Annotated trials of a minibinder against an HPt domain-containing protein

The target, an HPt domain-containing protein from a Planctomycetota bacterium, poses a mixed chemical problem. Its site is built mostly from helices. Leu26, Ala29, Val30, Ile38, Ala41 and Leu42 offer greasy surface, Tyr74 adds an aromatic ring, and Asp28, Glu37, His66 and Lys69 bring charge or polarity. A binder must cover the first group without ignoring the second. Every structure and binding effect described here was predicted by computation, and none was measured.

Target sequence: MRAPAYRTLQGHIMRELIHPQTLQQLIDAVGIESTHEIADALKQTLIDFRDALPNMNAEEMGKRAHALKGSTSYLGTEALQQRAIAADTAHKDGDEALMREQLQALAALVDPSLAALDQALKDNSPP

The starting binder was a 64-residue minibinder that met this site with helix 1, helix 3 and the loop before helix 3.

Starting binder sequence: SIKKTLLRLADKALKETNKSNSAAQKELKKAVKKVEANPDDSPDEDFEEFFEAFIRFPAEIKAQ

Each trial altered the best design so far, called the parent.

Trial 1. The mutations were p.Leu9Tyr, p.Phe47Tyr and p.Phe51Tyr. The target was predicted to associate far less readily with this variant than with the parent, which was kept. In the parent, binder Leu9 on helix 1 packed against target Ser34, Glu37 and Ile38, while Phe51 on helix 3 covered Leu26 and Tyr74. Phe47 only grazed Tyr74. The variant had no reliable predicted placement, so its new contacts could not be read. Three added hydroxyls may have suited the greasy surface poorly.

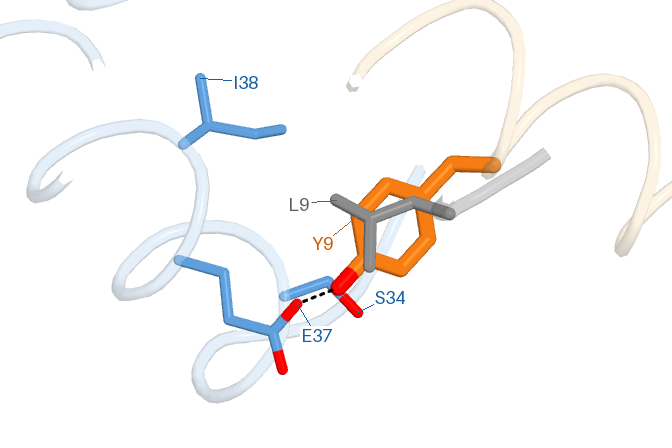
Close-up of p.Leu9Tyr near target Ser34, Glu37 and Ile38, with the old side chain gray, the new one orange and the target's residues blue. Throughout, dashed lines are the polar contacts of just the one model drawn; some don't hold up in repeat predictions, and the text doesn't count them.

Trial 2. The mutations were p.Ile2Met, p.Arg8Asn and p.Ile55Ala. With the parent as the baseline, they were predicted to lower affinity for the target greatly, and the parent stayed. On helix 1, Ile2 had packed against target Ala41, Leu42, Ser71 and Tyr74, and Arg8 had formed a salt bridge with Glu37. On helix 3, Ile55 had rested on Ala29. Again the model could not place the variant with confidence. Asn carries no charge to pair with Glu37, and Ala is smaller than Ile; either change may have contributed.

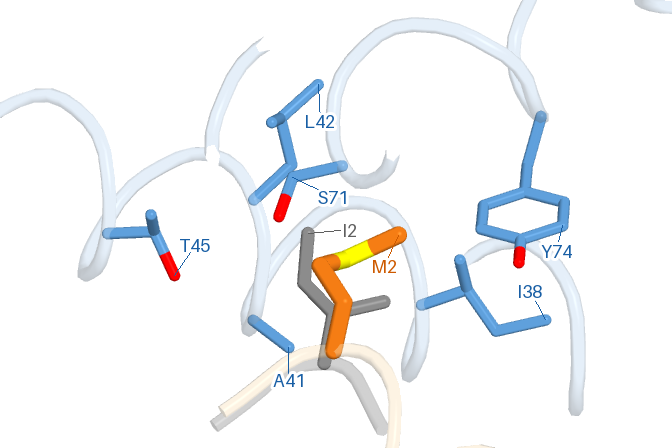
Close-up of p.Ile2Met near target Ile38, Ala41, Leu42, Thr45, Ser71 and Tyr74.

Trial 3. The mutations were p.Ile2Val, p.Asp44Tyr and p.Phe51Tyr. The predicted binding outcome, with the parent as the point of comparison, was a clear loss, so none was carried forward. Val2 kept all four of Ile2's contacts. Loop residue Asp44, however, had hydrogen-bonded to target His66, and Tyr44 made no steady contact. Tyr51 still packed against Tyr74 but lost Leu26, perhaps because its hydroxyl made that end of the ring more polar.

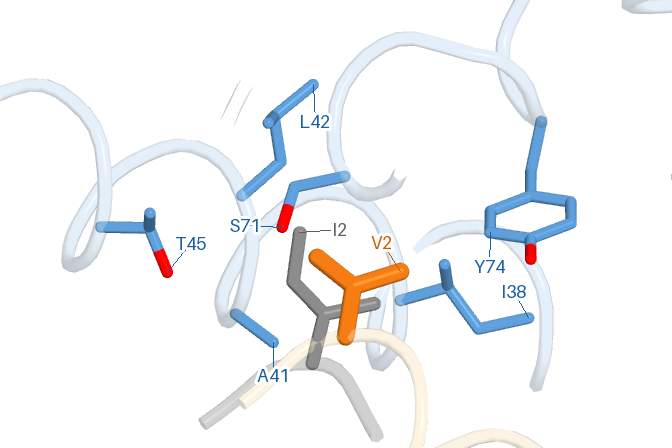
Close-up of p.Ile2Val near target Ile38, Ala41, Leu42, Thr45, Ser71 and Tyr74.

Trial 4. The mutations were p.Ile2Val, p.Leu6Ile and p.Ile61Leu. Once they were adopted, the binder was predicted to bind the target more tightly, by a clear margin, and all three passed into the new parent. Val2 again kept its neighbors, and Ile6, on helix 1, held the same two as Leu6, target Ile38 and Tyr74. Residue 61 on helix 3 touched nothing steadily before or after. Thr5 gained packing on Ile38, but such small shifts hardly explain the result, and the trial cannot divide the credit.

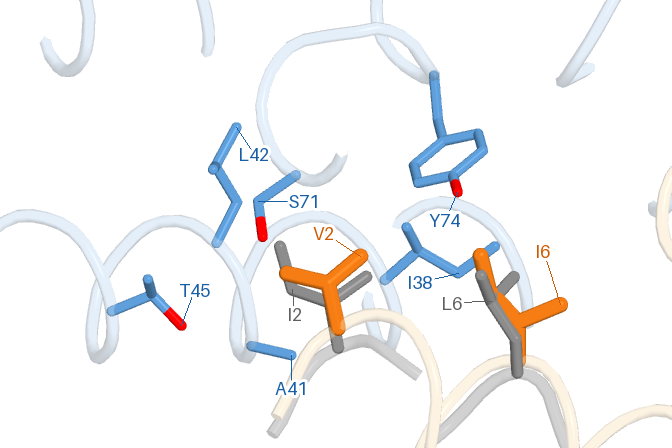
Close-up of p.Ile2Val and p.Leu6Ile near target Ile38, Ala41, Leu42, Thr45, Ser71 and Tyr74.

Trial 5. The mutations were p.Lys3Glu, p.Ile6Thr and p.Phe54Leu. The target was predicted to associate much less readily with this variant, and the parent was retained. Lys3 had made only faint contact with target Tyr74, whereas Ile6 packed against Ile38 and Tyr74, and Phe54 on helix 3 against Val30. No trustworthy arrangement emerged for the variant. A likely weakness was Thr6, smaller and more polar than Ile at a greasy spot.

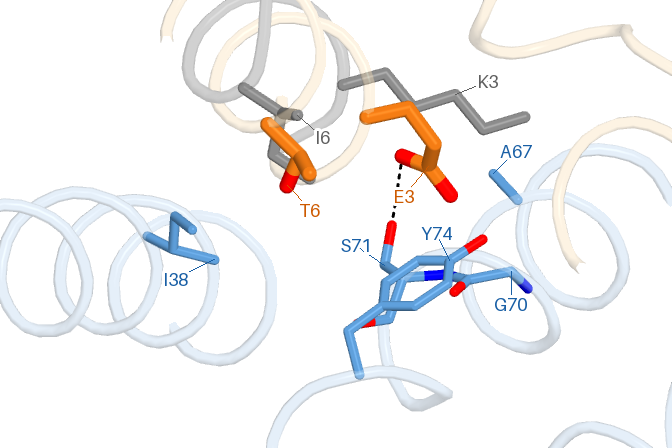
Close-up of p.Lys3Glu and p.Ile6Thr near target Ile38, Ala67, Gly70, Ser71 and Tyr74.

Trial 6. The mutations were p.Thr5Ala, p.Ile6Leu and p.Phe54Leu. They were predicted to lower affinity for the target greatly from the parent's baseline, so the parent was unchanged. Leu6 kept both contacts of Ile6. Ala5 held only Ile38, where Thr5 had also met Glu37 and Ala41, and Leu54 only brushed Val30. Arg8 lost its salt bridge with Glu37, and Leu9 left that residue too. Asp41 gained a hydrogen bond to Ser71, which evidently did not compensate. The smaller Ala5 may have loosened the packing nearby.

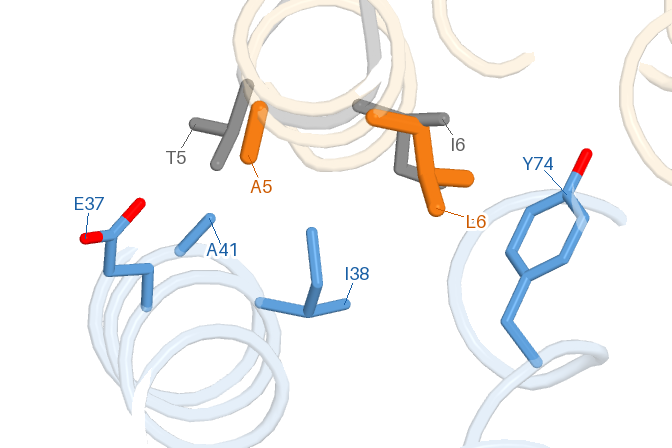
Close-up of p.Thr5Ala and p.Ile6Leu near target Glu37, Ile38, Ala41 and Tyr74.

Trial 7. The mutations were p.Ile6Arg and p.Phe47Leu. The predicted outcome against the parent was a large loss, and neither was kept. Ile6 had packed on target Ile38 and Tyr74, and Phe47, on helix 3, on Tyr74. The variant's position was too uncertain to interpret. Arg6 would put a positive charge where a greasy side chain had sat, a plausible cause, though p.Phe47Leu also removed an aromatic ring.

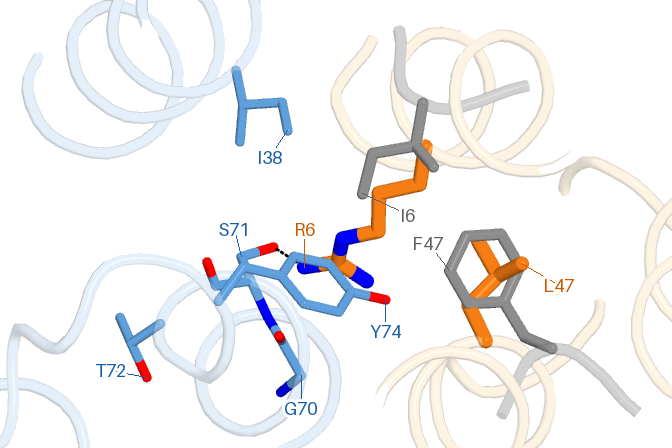
Close-up of p.Ile6Arg and p.Phe47Leu near target Ile38, Gly70, Ser71, Thr72 and Tyr74.

Trial 8. The mutations were p.Ile55Thr and p.Pro58Trp, both on helix 3. With them in place, the binder was predicted to bind the target more loosely, a clear setback that left the parent standing. Thr55 still packed on target Ala29. Trp58 packed on Ala29, Val30 and Gly31, where Pro58 had scarcely met Ala29, and Lys62 gained a hydrogen bond to the backbone of Asp28. The contacts therefore do not explain the loss; a longer list of neighbors was no guarantee of better predicted binding.

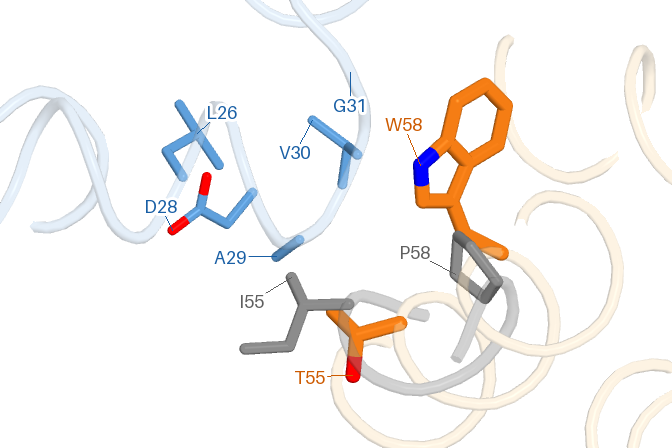
Close-up of p.Ile55Thr and p.Pro58Trp near target Leu26, Asp28, Ala29, Val30 and Gly31.

Trial 9. The mutations were p.Lys3Glu, p.Thr5Val and p.Phe54Tyr. The target was predicted to associate far less readily with this variant than with the parent, which remained. Glu3 gained hydrogen bonds to target Ser71 and Tyr74, and Val5 kept Thr5's packing on Glu37, Ile38 and Ala41. Tyr54, however, lost Val30, and the whole binder shifted. The more polar Tyr may have suited Val30 less well than Phe.

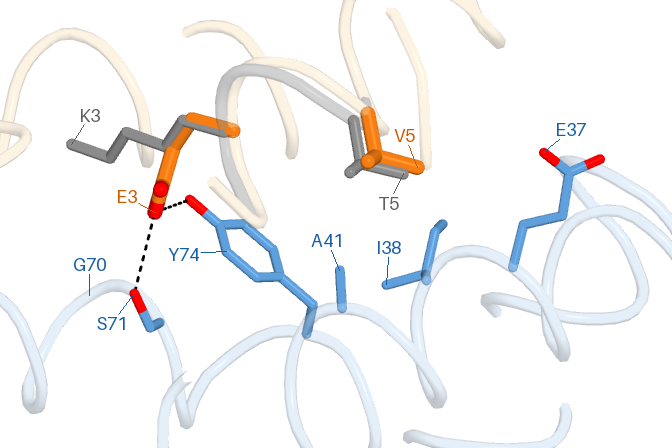
Close-up of p.Lys3Glu and p.Thr5Val near target Glu37, Ile38, Ala41, Gly70, Ser71 and Tyr74.

Trial 10. The mutations were p.Arg8His and p.Phe47Asp. They were predicted to lower affinity for the target clearly relative to the parent, and were dropped. His8 made only slight contact with target Glu37 in place of Arg8's salt bridge. Asp47 lost Phe47's packing on Tyr74, and Ile55 lost Ala29. New contacts from Asp41 to Ser71 and Pro43 to His66 did not rescue the variant. Replacing an aromatic side chain with a charged one beside Tyr74 probably hurt.

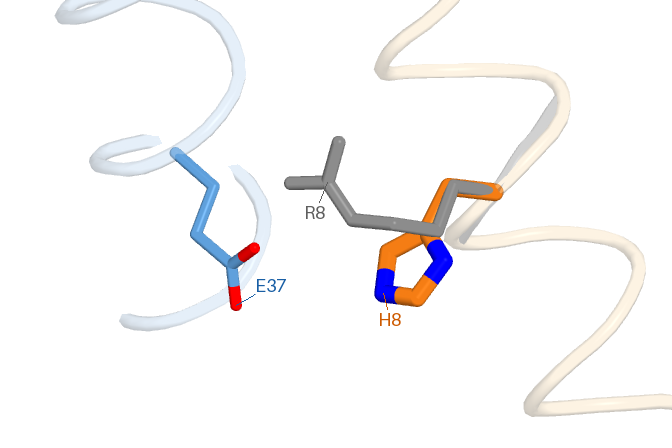
Close-up of p.Arg8His near target Glu37.

Trial 11. The mutations were p.Asp44Phe, p.Phe47Tyr and p.Phe51His. The predicted outcome, judged against the parent, was a large loss, and the parent carried on. Phe44 packed on target Gly70, where Asp44 had lightly touched His66. Tyr47 kept Tyr74 and added packing on Ser73 and a hydrogen bond to its backbone. But His51 gave up Leu26 and only skimmed Met1 and Tyr74, while the binder moved. His is more polar than Phe, which may explain its poor hold there.

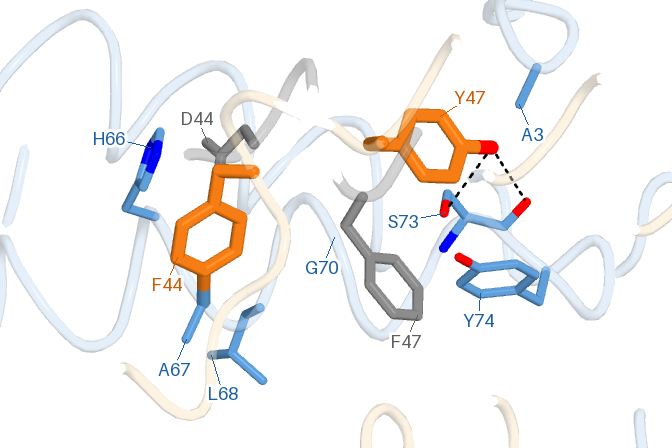
Close-up of p.Asp44Phe and p.Phe47Tyr near target Ala3, His66, Ala67, Leu68, Gly70, Ser73 and Tyr74, with the old binder laid onto the new pose.

Trial 12. The mutations were p.Leu9Ile, p.Asp44Ser and p.Phe47Pro. With these changes the binder was predicted to bind the target much more loosely, so the parent held. Ile9 met target Val30, Ser34 and Ile38 but not Glu37. Ser44 made no steady contact, and Pro47 exchanged Tyr74 for Gly70. The binder shifted, bringing Phe50 onto Tyr74 and Phe54 onto Leu26. Losing the aromatic ring at 47 may have mattered, but the trial cannot isolate it.

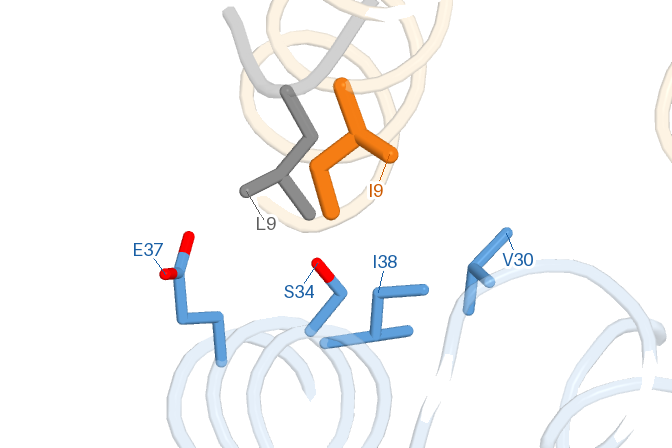
Close-up of p.Leu9Ile near target Val30, Ser34, Glu37 and Ile38.

Trial 13. The mutations were p.Phe51Leu and p.Phe54Thr, both on helix 3. The target was predicted to associate much less readily with this variant, and the parent was kept. Leu51 retained target Tyr74 but lost Leu26, and Thr54 lost Val30. The binder shifted, and new contacts from Lys3 to Tyr74 and Asp41 to Ser71 were not enough. Both replacements were smaller than Phe, which probably left greasy surface uncovered.

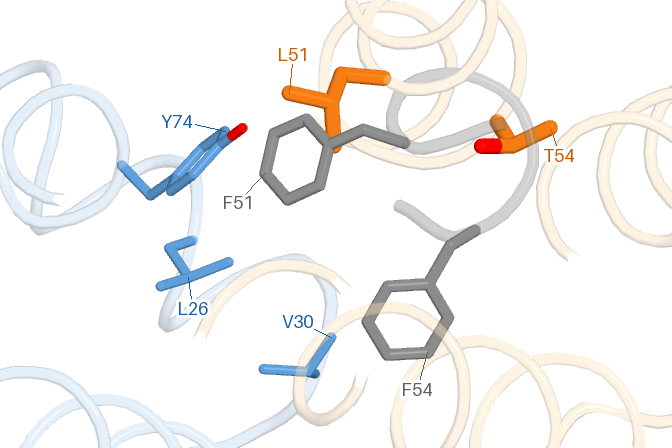
Close-up of p.Phe51Leu and p.Phe54Thr near target Leu26, Val30 and Tyr74.

Trial 14. The mutations were p.Asp44Gln and p.Phe51Asn. Measured from the parent's baseline, predicted affinity for the target fell greatly, and neither change was retained. Gln44 packed on target Lys69, and Asn51 gained a hydrogen bond to Tyr74 while still packing on it. Leu26, though, was lost once more, as were Ile55's contact with Ala29 and Leu9's with Glu37. A small polar side chain was probably a poor substitute for Phe against Leu26.

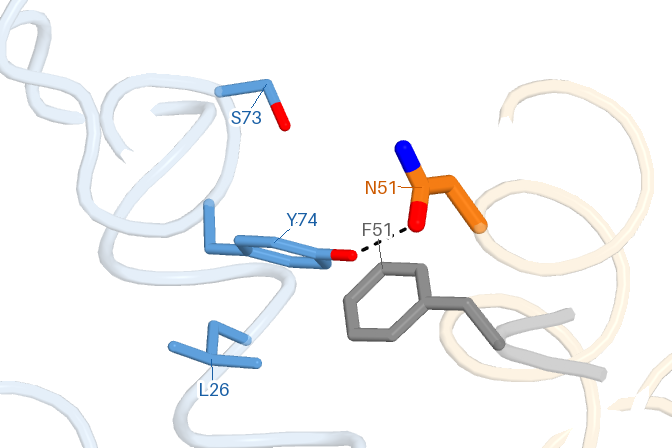
Close-up of p.Phe51Asn near target Leu26, Ser73 and Tyr74.

Trial 15. The mutations were p.Phe54Leu and p.Pro58Gly. The predicted outcome, with the parent as the point of comparison, was a clear gain, and both entered the new parent. Leu54 packed on target Ala29 as well as Val30; Gly58 made only faint contact with Asp28 and Ala29. The binder shifted: Lys3 now packed on Tyr74, and Asp41 packed on and hydrogen-bonded to Ser71, while Val2 lost Tyr74, Thr5 lost Glu37 and Ile55 lost Ala29. Smaller side chains may have allowed a better fit, but p.Phe54Leu had also appeared in two losing sets, so neither mutation can claim the gain.

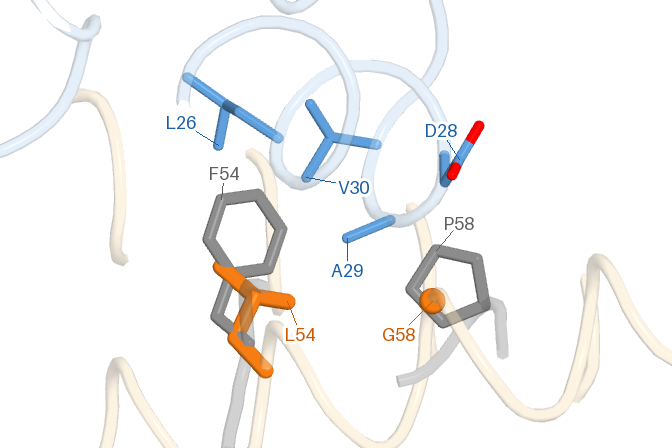
Close-up of p.Phe54Leu and p.Pro58Gly near target Leu26, Asp28, Ala29 and Val30, with the old binder laid onto the new pose.

Trial 16. The mutations were p.Ile6Phe and p.Pro43Gln. Together they were predicted to make the binder hold the target far more loosely, and the parent was unchanged. Phe6 kept target Ile38 and Tyr74 and even added Leu26. In the loop, Gln43 lost all of Pro43's packing on His66, Lys69 and Gly70, and the contacts of Lys3 with Tyr74 and Asp41 with Ser71 went too. The bulkier Phe6 may have disturbed the fit, though the loss at 43 is an equally good candidate.

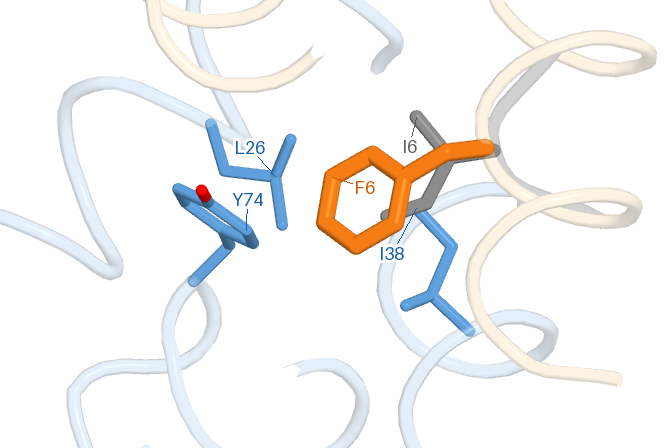
Close-up of p.Ile6Phe near target Leu26, Ile38 and Tyr74.

Trial 17. The mutations were p.Leu9Ala, p.Lys15Arg and p.Ala23Pro. The target was predicted to associate about as readily with this variant as with the parent, which stayed in place. Ala9 packed only on target Val30, having lost Ser34, Glu37 and Ile38. Arg8's salt bridge with Glu37 and Asp41's hydrogen bond to Ser71 also disappeared, while Thr5 regained Glu37 and Asp44 hydrogen-bonded to His66. Residues 15 and 23 made no steady contact in either design. Gains and losses may have offset one another.

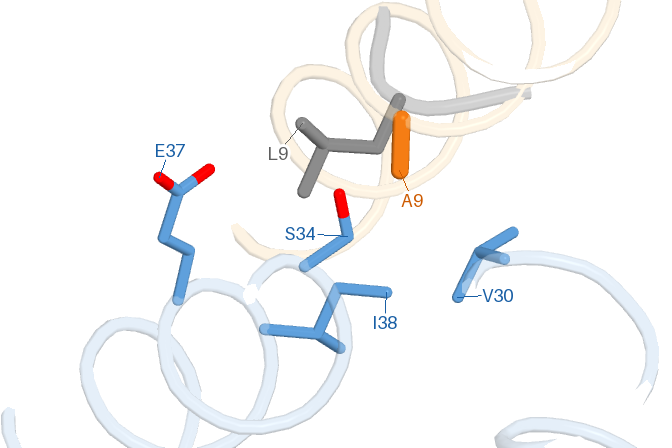
Close-up of p.Leu9Ala near target Val30, Ser34, Glu37 and Ile38.

The best design was therefore the parent left by trial 15, carrying p.Ile2Val, p.Leu6Ile, p.Phe54Leu, p.Pro58Gly and p.Ile61Leu. It was predicted to bind far better than the start.

Final binder sequence: SVKKTILRLADKALKETNKSNSAAQKELKKAVKKVEANPDDSPDEDFEEFFEALIRFGAELKAQ

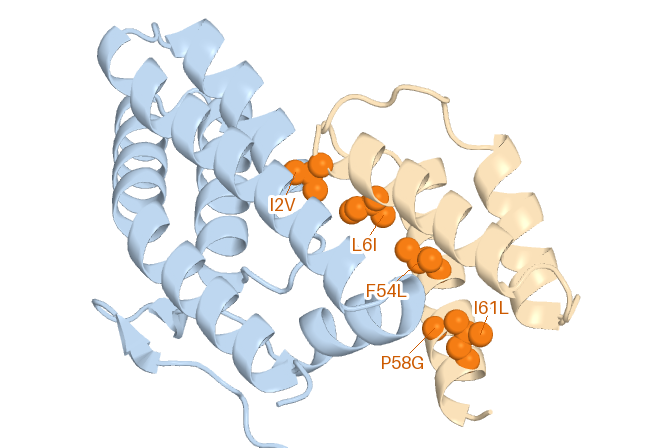
The whole final complex, with the target pale blue, the binder pale orange and the side chains that differ from the start shown as orange spheres.

What this target wants from a binder, as far as the predictions go, is a greasy core with a few well-placed polar contacts. They favored Val at 2 and a mid-sized greasy residue at 6, facing Ile38 and Tyr74; Thr, Arg and Phe at 6 all came in losing sets. They favored Phe at 51, since every replacement with a readable pose lost Leu26, and Phe at 47 beside Tyr74, where Tyr, Leu, Asp and Pro all appeared in losses. At 54, Leu worked alongside Gly58 but not in two earlier combinations, so its value seems to depend on context; Tyr and Thr there lost Val30.

Around the edge, the predictions favored keeping Arg8 near Glu37 and Pro43 against His66, Lys69 and Gly70, with Asp41 near Ser71, though Asp41 itself was never mutated. Leu9 looked more negotiable, as Ala there came with no net change. The things to avoid are polar or charged side chains against the greasy patch, and bulk at 58 added merely to gain contacts. Because every trial combined mutations, these remain leanings, best tested one change at a time.